Q: The target is the bacterial crossover junction endodeoxyribonuclease RuvC: MIILGIDPGLSLTGWGVVEAFSRDKVNPLQYGCIKTMPSVPLIQRLQTINTKLQSVIDKYKPEVASIEELFFFKATKSIAAVGQTRGAIILTASLNKIPLFEYNPKSVKTALTGYGSADKYQMQRIVKTFLRLKEIPKPDDAADALAIAVCHVNTINWNANNNNNASVFLKNKVFKESAKPNLLKKLFSL

The starting minibinder is: DDDDFDNLDDEDADSPQGLHVVTGMRSFVASVRRQARARGATRLSADDRAFLRSRHRLLRRVLLQ

Folding the sequences together gives this model.
């Protein structure tokens, strides 16, 4: 299963692609960041994010995407910018028919370390060691995106009755196929 | 085999970093046991135990450096 992890940010969007065969066998395929400059108009910045994310999707053909959940307390001054960026990313995933899952920062930490209070450096070292990377990914947003992808791997029920590729549970799915009444409201709620 | 992870508390509990390993492993064990029960299993599989050993090594390597 190929998973795309995304750490949204208007100036810097982290992305990471992993190929998972089990909870323990996860290979990094690629990671990076999408940079946009504050001096560029918002519309062009969002277009850049969409275009570059589309290129990643076209190259790696991810079967699912994972994104960090939006918290108001985390980015009060930039909440609108993060929300606009998330909207562009959600639309990109939806247009490519990629199921999108979201995870809060505590869930990502718990999935990787078993406890929700891990610090940033601990998380970066876990990501490096688990994925057997030569160095901690830079910038930090790329490491965060990889952590979000690994979180999804650890959330999948690999041992369901239908073997390794059995029913992916939909607990964290951003939209359900038959009932998606207010996806944006859910994404921006507390 | 499920008992292999019941007594993790004393190996790493001597330091704040070691306590993080114990806390993390308790959470992983609890999560794996819940998933096993949800699929109707009465015991952890060999894959479940290998996963827990792998996570234990990972936490020790990273947190006890």
């Amino acid at each position: 299963m190929i998973i795309l992890g995304i750490d949204p940010g208007l100036s810097l969007t982290g992305w990471g692609v992993v190929e998972a065969f089990s909870r323990d066998k996860v290979n990094p395929l690629q990671y990076g960041c999408i940079k946009t400059m504050p001096s560029v108009p918002l519309i062009q910045r969002l277009q850049t994010i969409n275009t570059k994310l589309q290129s990643v999707i076209d190259k790696y053909k991810p079967e699912v995407a994972s994104i960090e959940e939006l918290f108001f307390f985390k980015a009060t001054k930039s909440i609108a910018a993060v929300g606009q960026t998330r909207g562009a990313i959600i639309l990109t995933a939806s247009l490519n028919k990629i199921p999108l899952f979201e995870y809060n920062p505590k869930s990502v930490k718990t999935a990787l370390t078993g406890y929700g209070s891990a610090d940033k450096y601990q998380m970066q070292r876990i990501v490096k060691t688990f994925l057997r990377l030569k160095e901690i990914p830079k910038p930090d947003d790329a490491a965060d995106a990889l952590a979000i992808a690994v979180c999804h791997v650890n959330t999948i029920n690999w041992n369901a009755n239908n073997n390794n590729n059995a029913s992916v549970f939909l607990k964290n799915k951003v939209f359900k196929e038959s009932a998606k009444p207010n996806l944006l409201k859910k994404l921006f709620s507390l | 085999d499920d008992d292999d992870f019941d007594n993790l508390d004393d190996e790493d509990a001597d330091s704040p970093q070691g306590l993080h390993v114990v806390t993390g492993m308790r959470s992983f064990v609890a999560s794996v046991r819940r998933q096993a029960r949800a699929r109707g299993a009465t015991r952890l599989s060999a894959d479940d135990r290998a996963f827990l050993r792998s996570r234990h090594r990972l936490l020790r390597r990273v947190l006890l450096q």

A: All structures and binding outcomes here are computed, and none is measured.

Q: In the first round, do S54R and L59V make a stronger or a weaker binder than the starting design, our reference?

A: A weaker one, by prediction. Both sit in the binder's third helix. R54 forms a salt bridge with target D24, but the shorter V59 only grazes target T113, which leucine packs against. The pose shifts, and binder R55 loses its hydrogen bond to the target's R23 backbone. Neither mutation is kept.

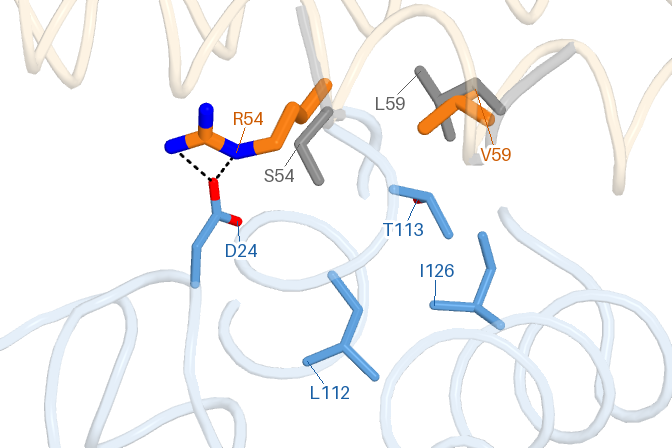
S54R and L59V near target D24, T113 and I126, with old side chains gray, new ones orange and target residues blue. Only one of the repeated predictions is pictured each time, with dashes for its possible hydrogen bonds; a bond that most other predictions lack is treated as absent in the text.

Q: Would H20L with F51W tighten or loosen the grip?

A: Tighten it, in the prediction. In the second helix, L20 lies against target Y115 as histidine does. In the third, W51 extends phenylalanine's contact with target R23 to D24. The larger ring may cover this loop better, though either mutation could be responsible. The gain comes despite binder R55 losing its links to those same loop residues. This becomes the reference.

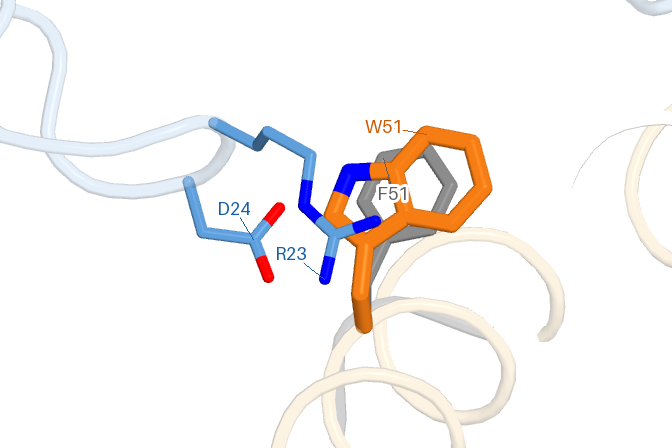
F51W beside target R23 and D24.

Q: Do L20A and G24A make the binder better or worse?

A: Far worse, with no reliable pose predicted. Alanine at 20 gives up most of the side chain that meets target Y115. Binder G24, also in the second helix, skims target T113, G114 and Y115, where even a methyl group might crowd the fit. Both are dropped.

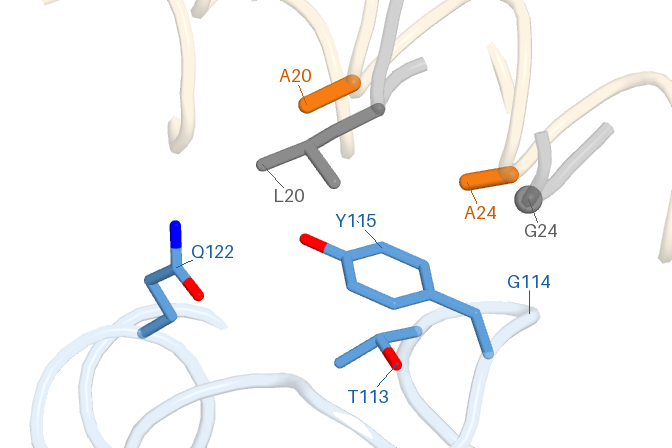
L20A and G24A with target T113, G114, Y115 and Q122.

Q: Would V62A with L63F help or hurt?

A: Help, according to the prediction. Near the end of the third helix, A62 keeps valine's backbone hydrogen bond to target R125 and its packing against I126 and T129, while packing less against R125. F63 trades leucine's contact with target Y115 for I126 and retains Q122. A small residue beside a broad ring may fit this target helix more snugly. The pair enters the reference.

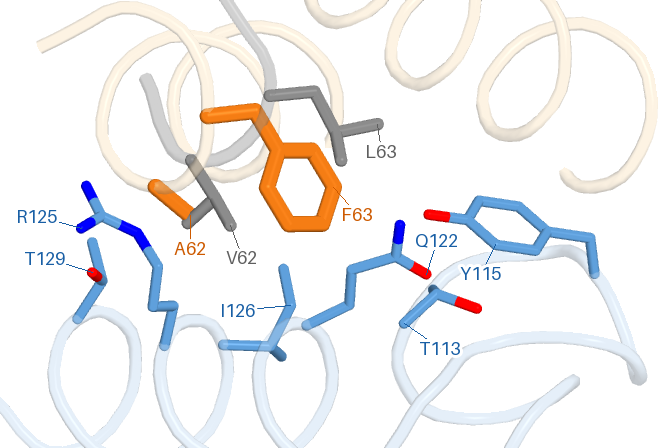
V62A and L63F among target Y115, Q122, R125, I126 and T129.

Q: D48T with L59Y: gain, loss or wash?

A: A large predicted loss. Position 48, in the third helix, hardly reaches target R23 either way. Y59 adds hydrogen bonds to the backbone of target L112, T113 and G114, but binder S27 loses its bond to G114 and binder F28 its packing against T113. The bulky tyrosine may be displacing the second helix. The reference stands.

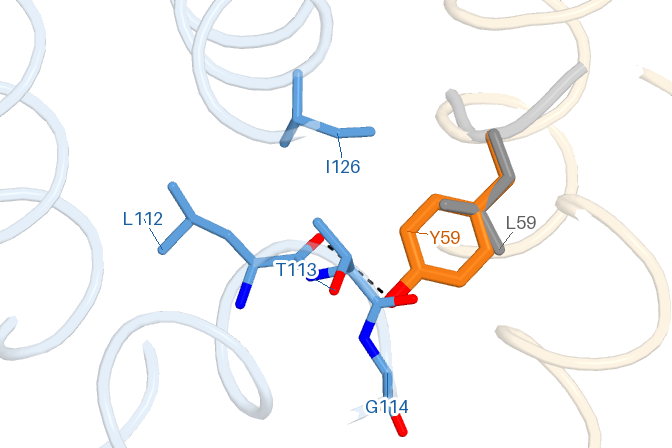
L59Y with target L112, T113, G114 and I126.

Q: What is S27G likely to do to binding?

A: Likely enhance it. Serine, in the second helix, packs against target G114 and hydrogen-bonds to its backbone, whereas glycine makes only faint contact. Elsewhere, binder R55 regains its salt bridge with target D24. Removing the side chain may let the binder settle more favorably, though the local contacts don't explain the gain. G27 joins the reference.

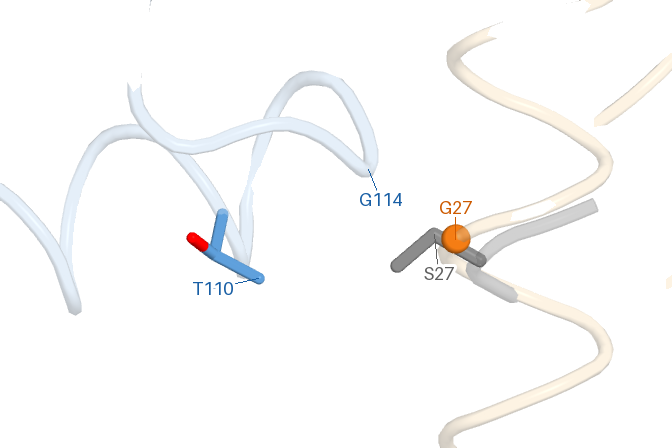
S27G near target T110 and G114.

Q: Is the variant with L58N and A62F stronger or weaker?

A: Much weaker by prediction, with no dependable pose. In the reference, L58 covers target I126, T129 and F130, and A62 sits against I126 and T129. Asparagine puts a polar amide on a largely hydrophobic patch, and phenylalanine may be too big for alanine's place. Either could be the cause, and neither stays.

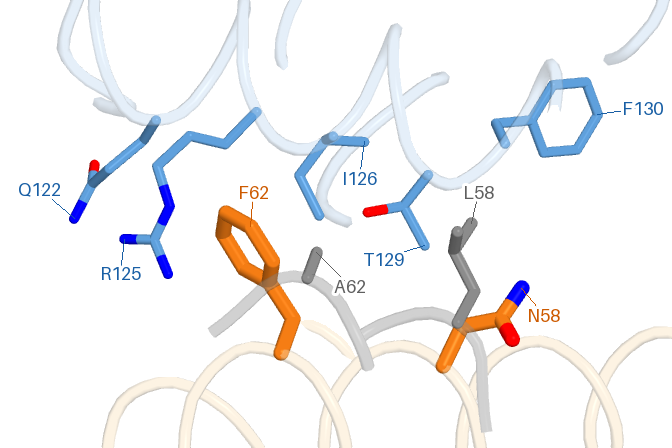
L58N and A62F facing target R125, I126, T129 and F130.

Q: Would A62R alone tighten or loosen the grip?

A: Loosen it greatly, as modelled, again leaving no convincing pose. Position 62 is close enough to hydrogen-bond to target R125 through the backbone. A long, positive side chain probably lacks room there and may also repel R125. Alanine stays.

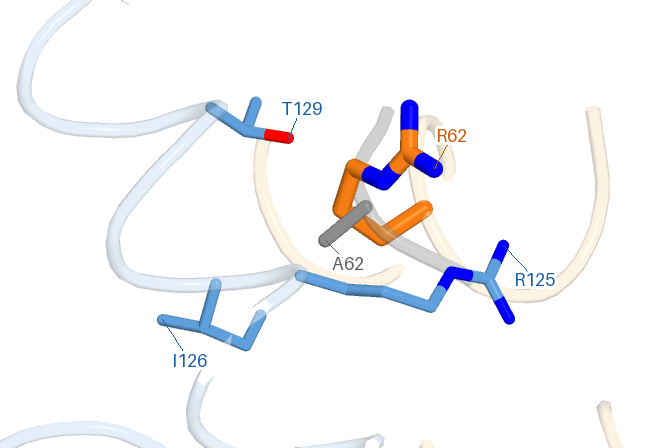
A62R with target R125, I126 and T129.

Q: Does L58H give a better or a worse binder?

A: A worse one, computationally. Histidine keeps target F130 but loses I126 and T129. Binder A62 also loses its packing against T129, and binder F63 against I126. A flat, polar ring seems unable to fill this patch as leucine does, so L58 remains.

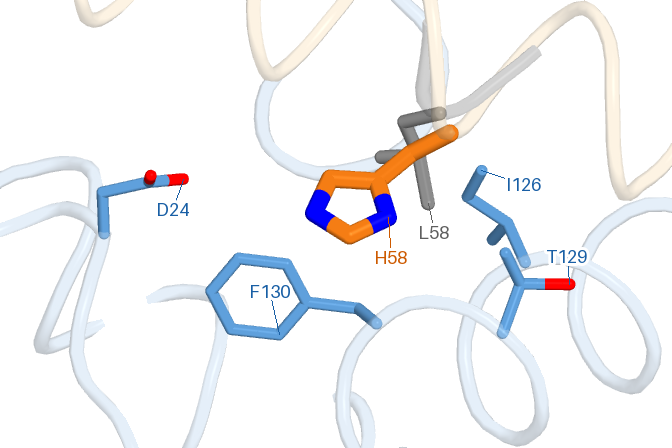
L58H beside target I126, T129 and F130.

Q: Would W51E with S54Y help or hurt?

A: They are predicted to hurt. E51 forms a salt bridge with target R23 but gives up tryptophan's packing there and its hydrogen bond to D24. Y54 replaces serine's hydrogen bond to D24 with packing against D24 and F130. Binder R55 loses its D24 salt bridge and F130 contact, and lies near the like-charged R23. Disruption of this polar network may outweigh the new contacts. Both are discarded.

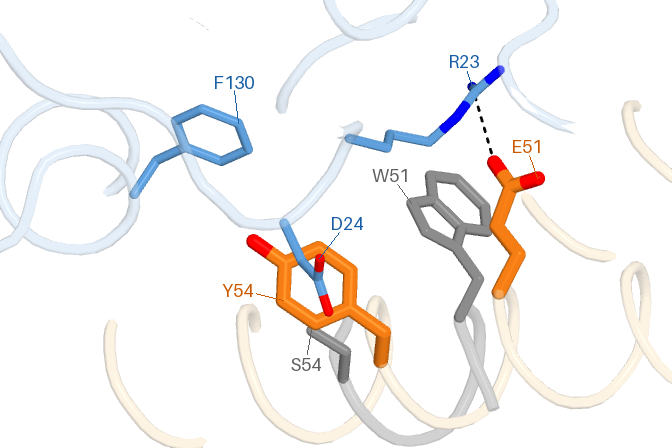
W51E and S54Y around target R23, D24 and F130.

Q: R55Y: gain, loss or wash?

A: A predicted wash. This third-helix position loses its salt bridge with target D24 but still packs against F130. Tyrosine also contacts target L112 and hydrogen-bonds to its backbone and to N154. Meanwhile binder S54 loses its bond to D24, and binder L59 its packing against T113. The exchanges appear to balance, and the reference keeps arginine.

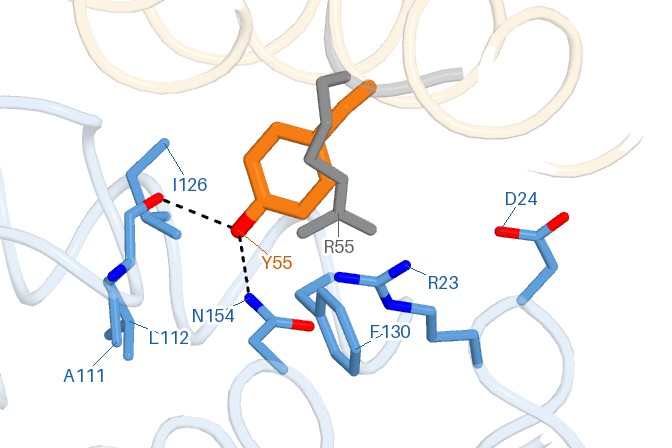
R55Y among target D24, L112, F130 and N154.

Q: What are R39N and A62V likely to do?

A: Likely diminish binding. In the second helix, R39 has no consistent target contact, while N39 hydrogen-bonds to target N165. V62 restores packing against target R125, yet binder L20, L59 and F63 lose contact with target Q122, T113 and I126, respectively. Valine may hold its neighbors off the surface, although R39N could contribute. Neither is carried forward.

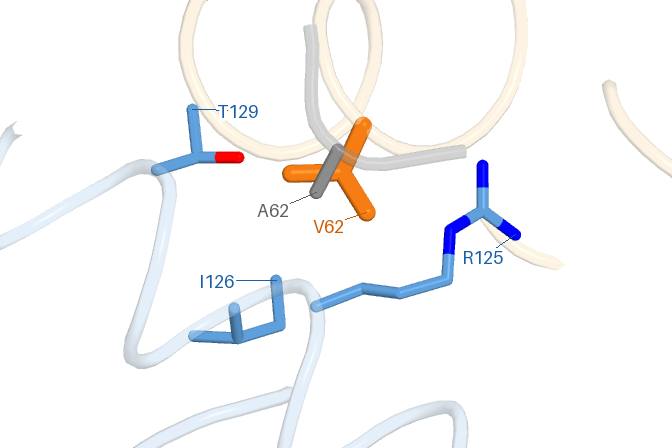
A62V with target R125, I126 and T129.

Q: Is the R61Q variant stronger or weaker?

A: Neither; its predicted binding is about equal. Arginine, late in the third helix, only brushes target T129, while glutamine packs against it. Neither that contact nor the positive charge seems to matter much. The reference is unchanged.

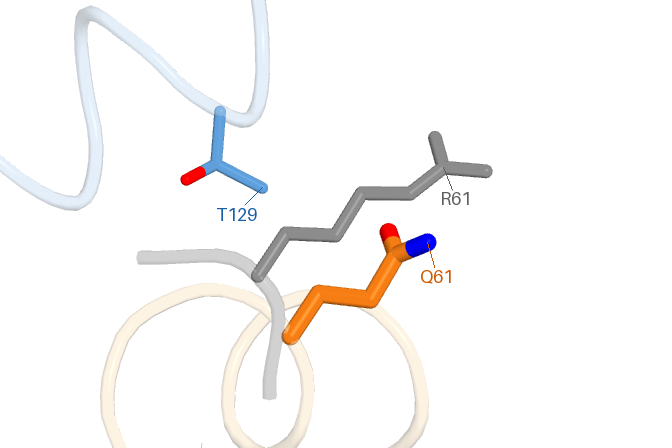
R61Q next to target T129.

Q: Would Q65E tighten or loosen the grip?

A: Neither, in the prediction. At the binder's tail, glutamine scarcely meets target R125, while glutamate makes a backbone hydrogen bond with it but no salt bridge. Binder L20 also gains contact with target Y115. A terminal residue may be too mobile to add much, and Q65 stays.

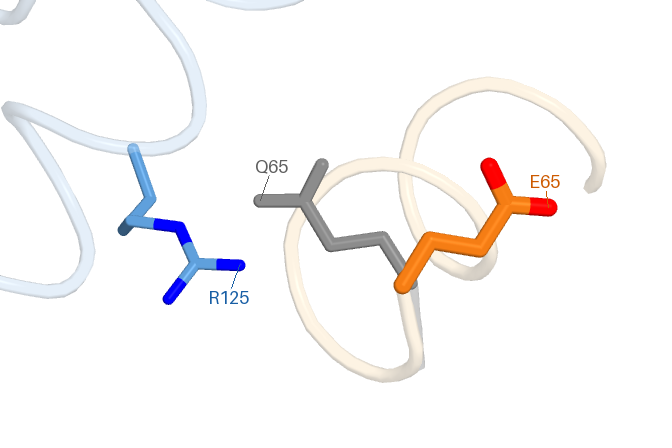
Q65E near target R125.

Q: Do S54T and R55I make the binder better or worse?

A: Far worse by prediction, with no trustworthy pose. The pair replaces both the serine that hydrogen-bonds to target D24 and the arginine that pairs with D24 and rests on F130. Isoleucine lacks the reach and polar tip that arginine and tyrosine share, and adjacent beta-branched residues may strain the helix. Both are rejected.

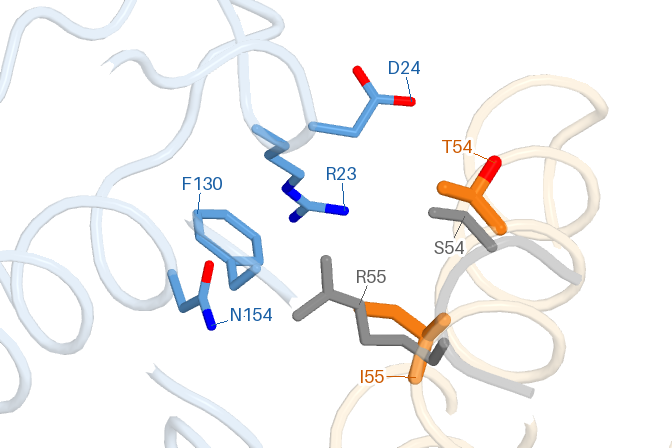
S54T and R55I with target R23, D24, F130 and N154.

Q: Which design is best overall?

A: The one carrying H20L, S27G, F51W, V62A and L63F, predicted to bind far better than the start, with a confidently modelled interface: DDDDFDNLDDEDADSPQGLLVVTGMRGFVASVRRQARARGATRLSADDRAWLRSRHRLLRRAFLQ

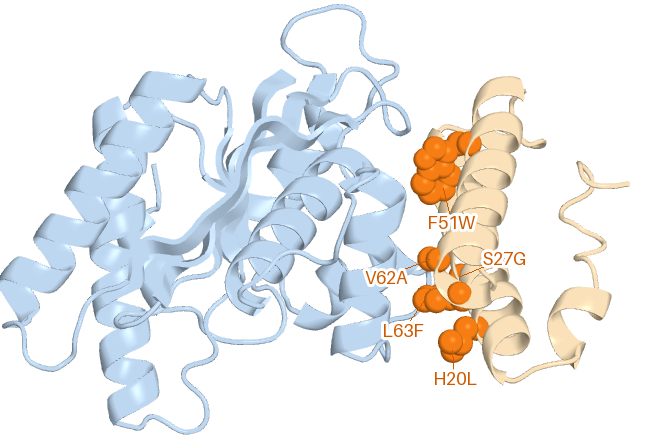
The whole final complex, with the target pale blue, the binder pale orange and side chains that differ from the start as orange spheres.

Q: What does this target want from a binder?

A: The predictions favor hydrophobic packing against target I126, T129 and F130, with leucine at binder position 58 and a small alanine at 62. Phenylalanine at 63, introduced together with that alanine, covers target Q122 and I126.

At the target's R23 and D24 loop, they favor a network of binder D48, W51, S54 and R55, combining aromatic packing, hydrogen bonds and salt bridges. Tyrosine serves about equally at 55, suggesting that reach and a polar tip matter more than charge. Around target L112 to Y115, the best design packs binder T23, F28 and L59 and keeps glycines at 24 and 27, with L20 against target Q122. Positions 61 and 65 tolerate the changes tried.

The predictions disfavor arginine at 62 and histidine at 58. Other bulky residues at 62, valine or tyrosine at 59, and isoleucine at 55 are suspect, though tested only in pairs. A new hydrogen bond or salt bridge is not expected to help if it costs the packing around it.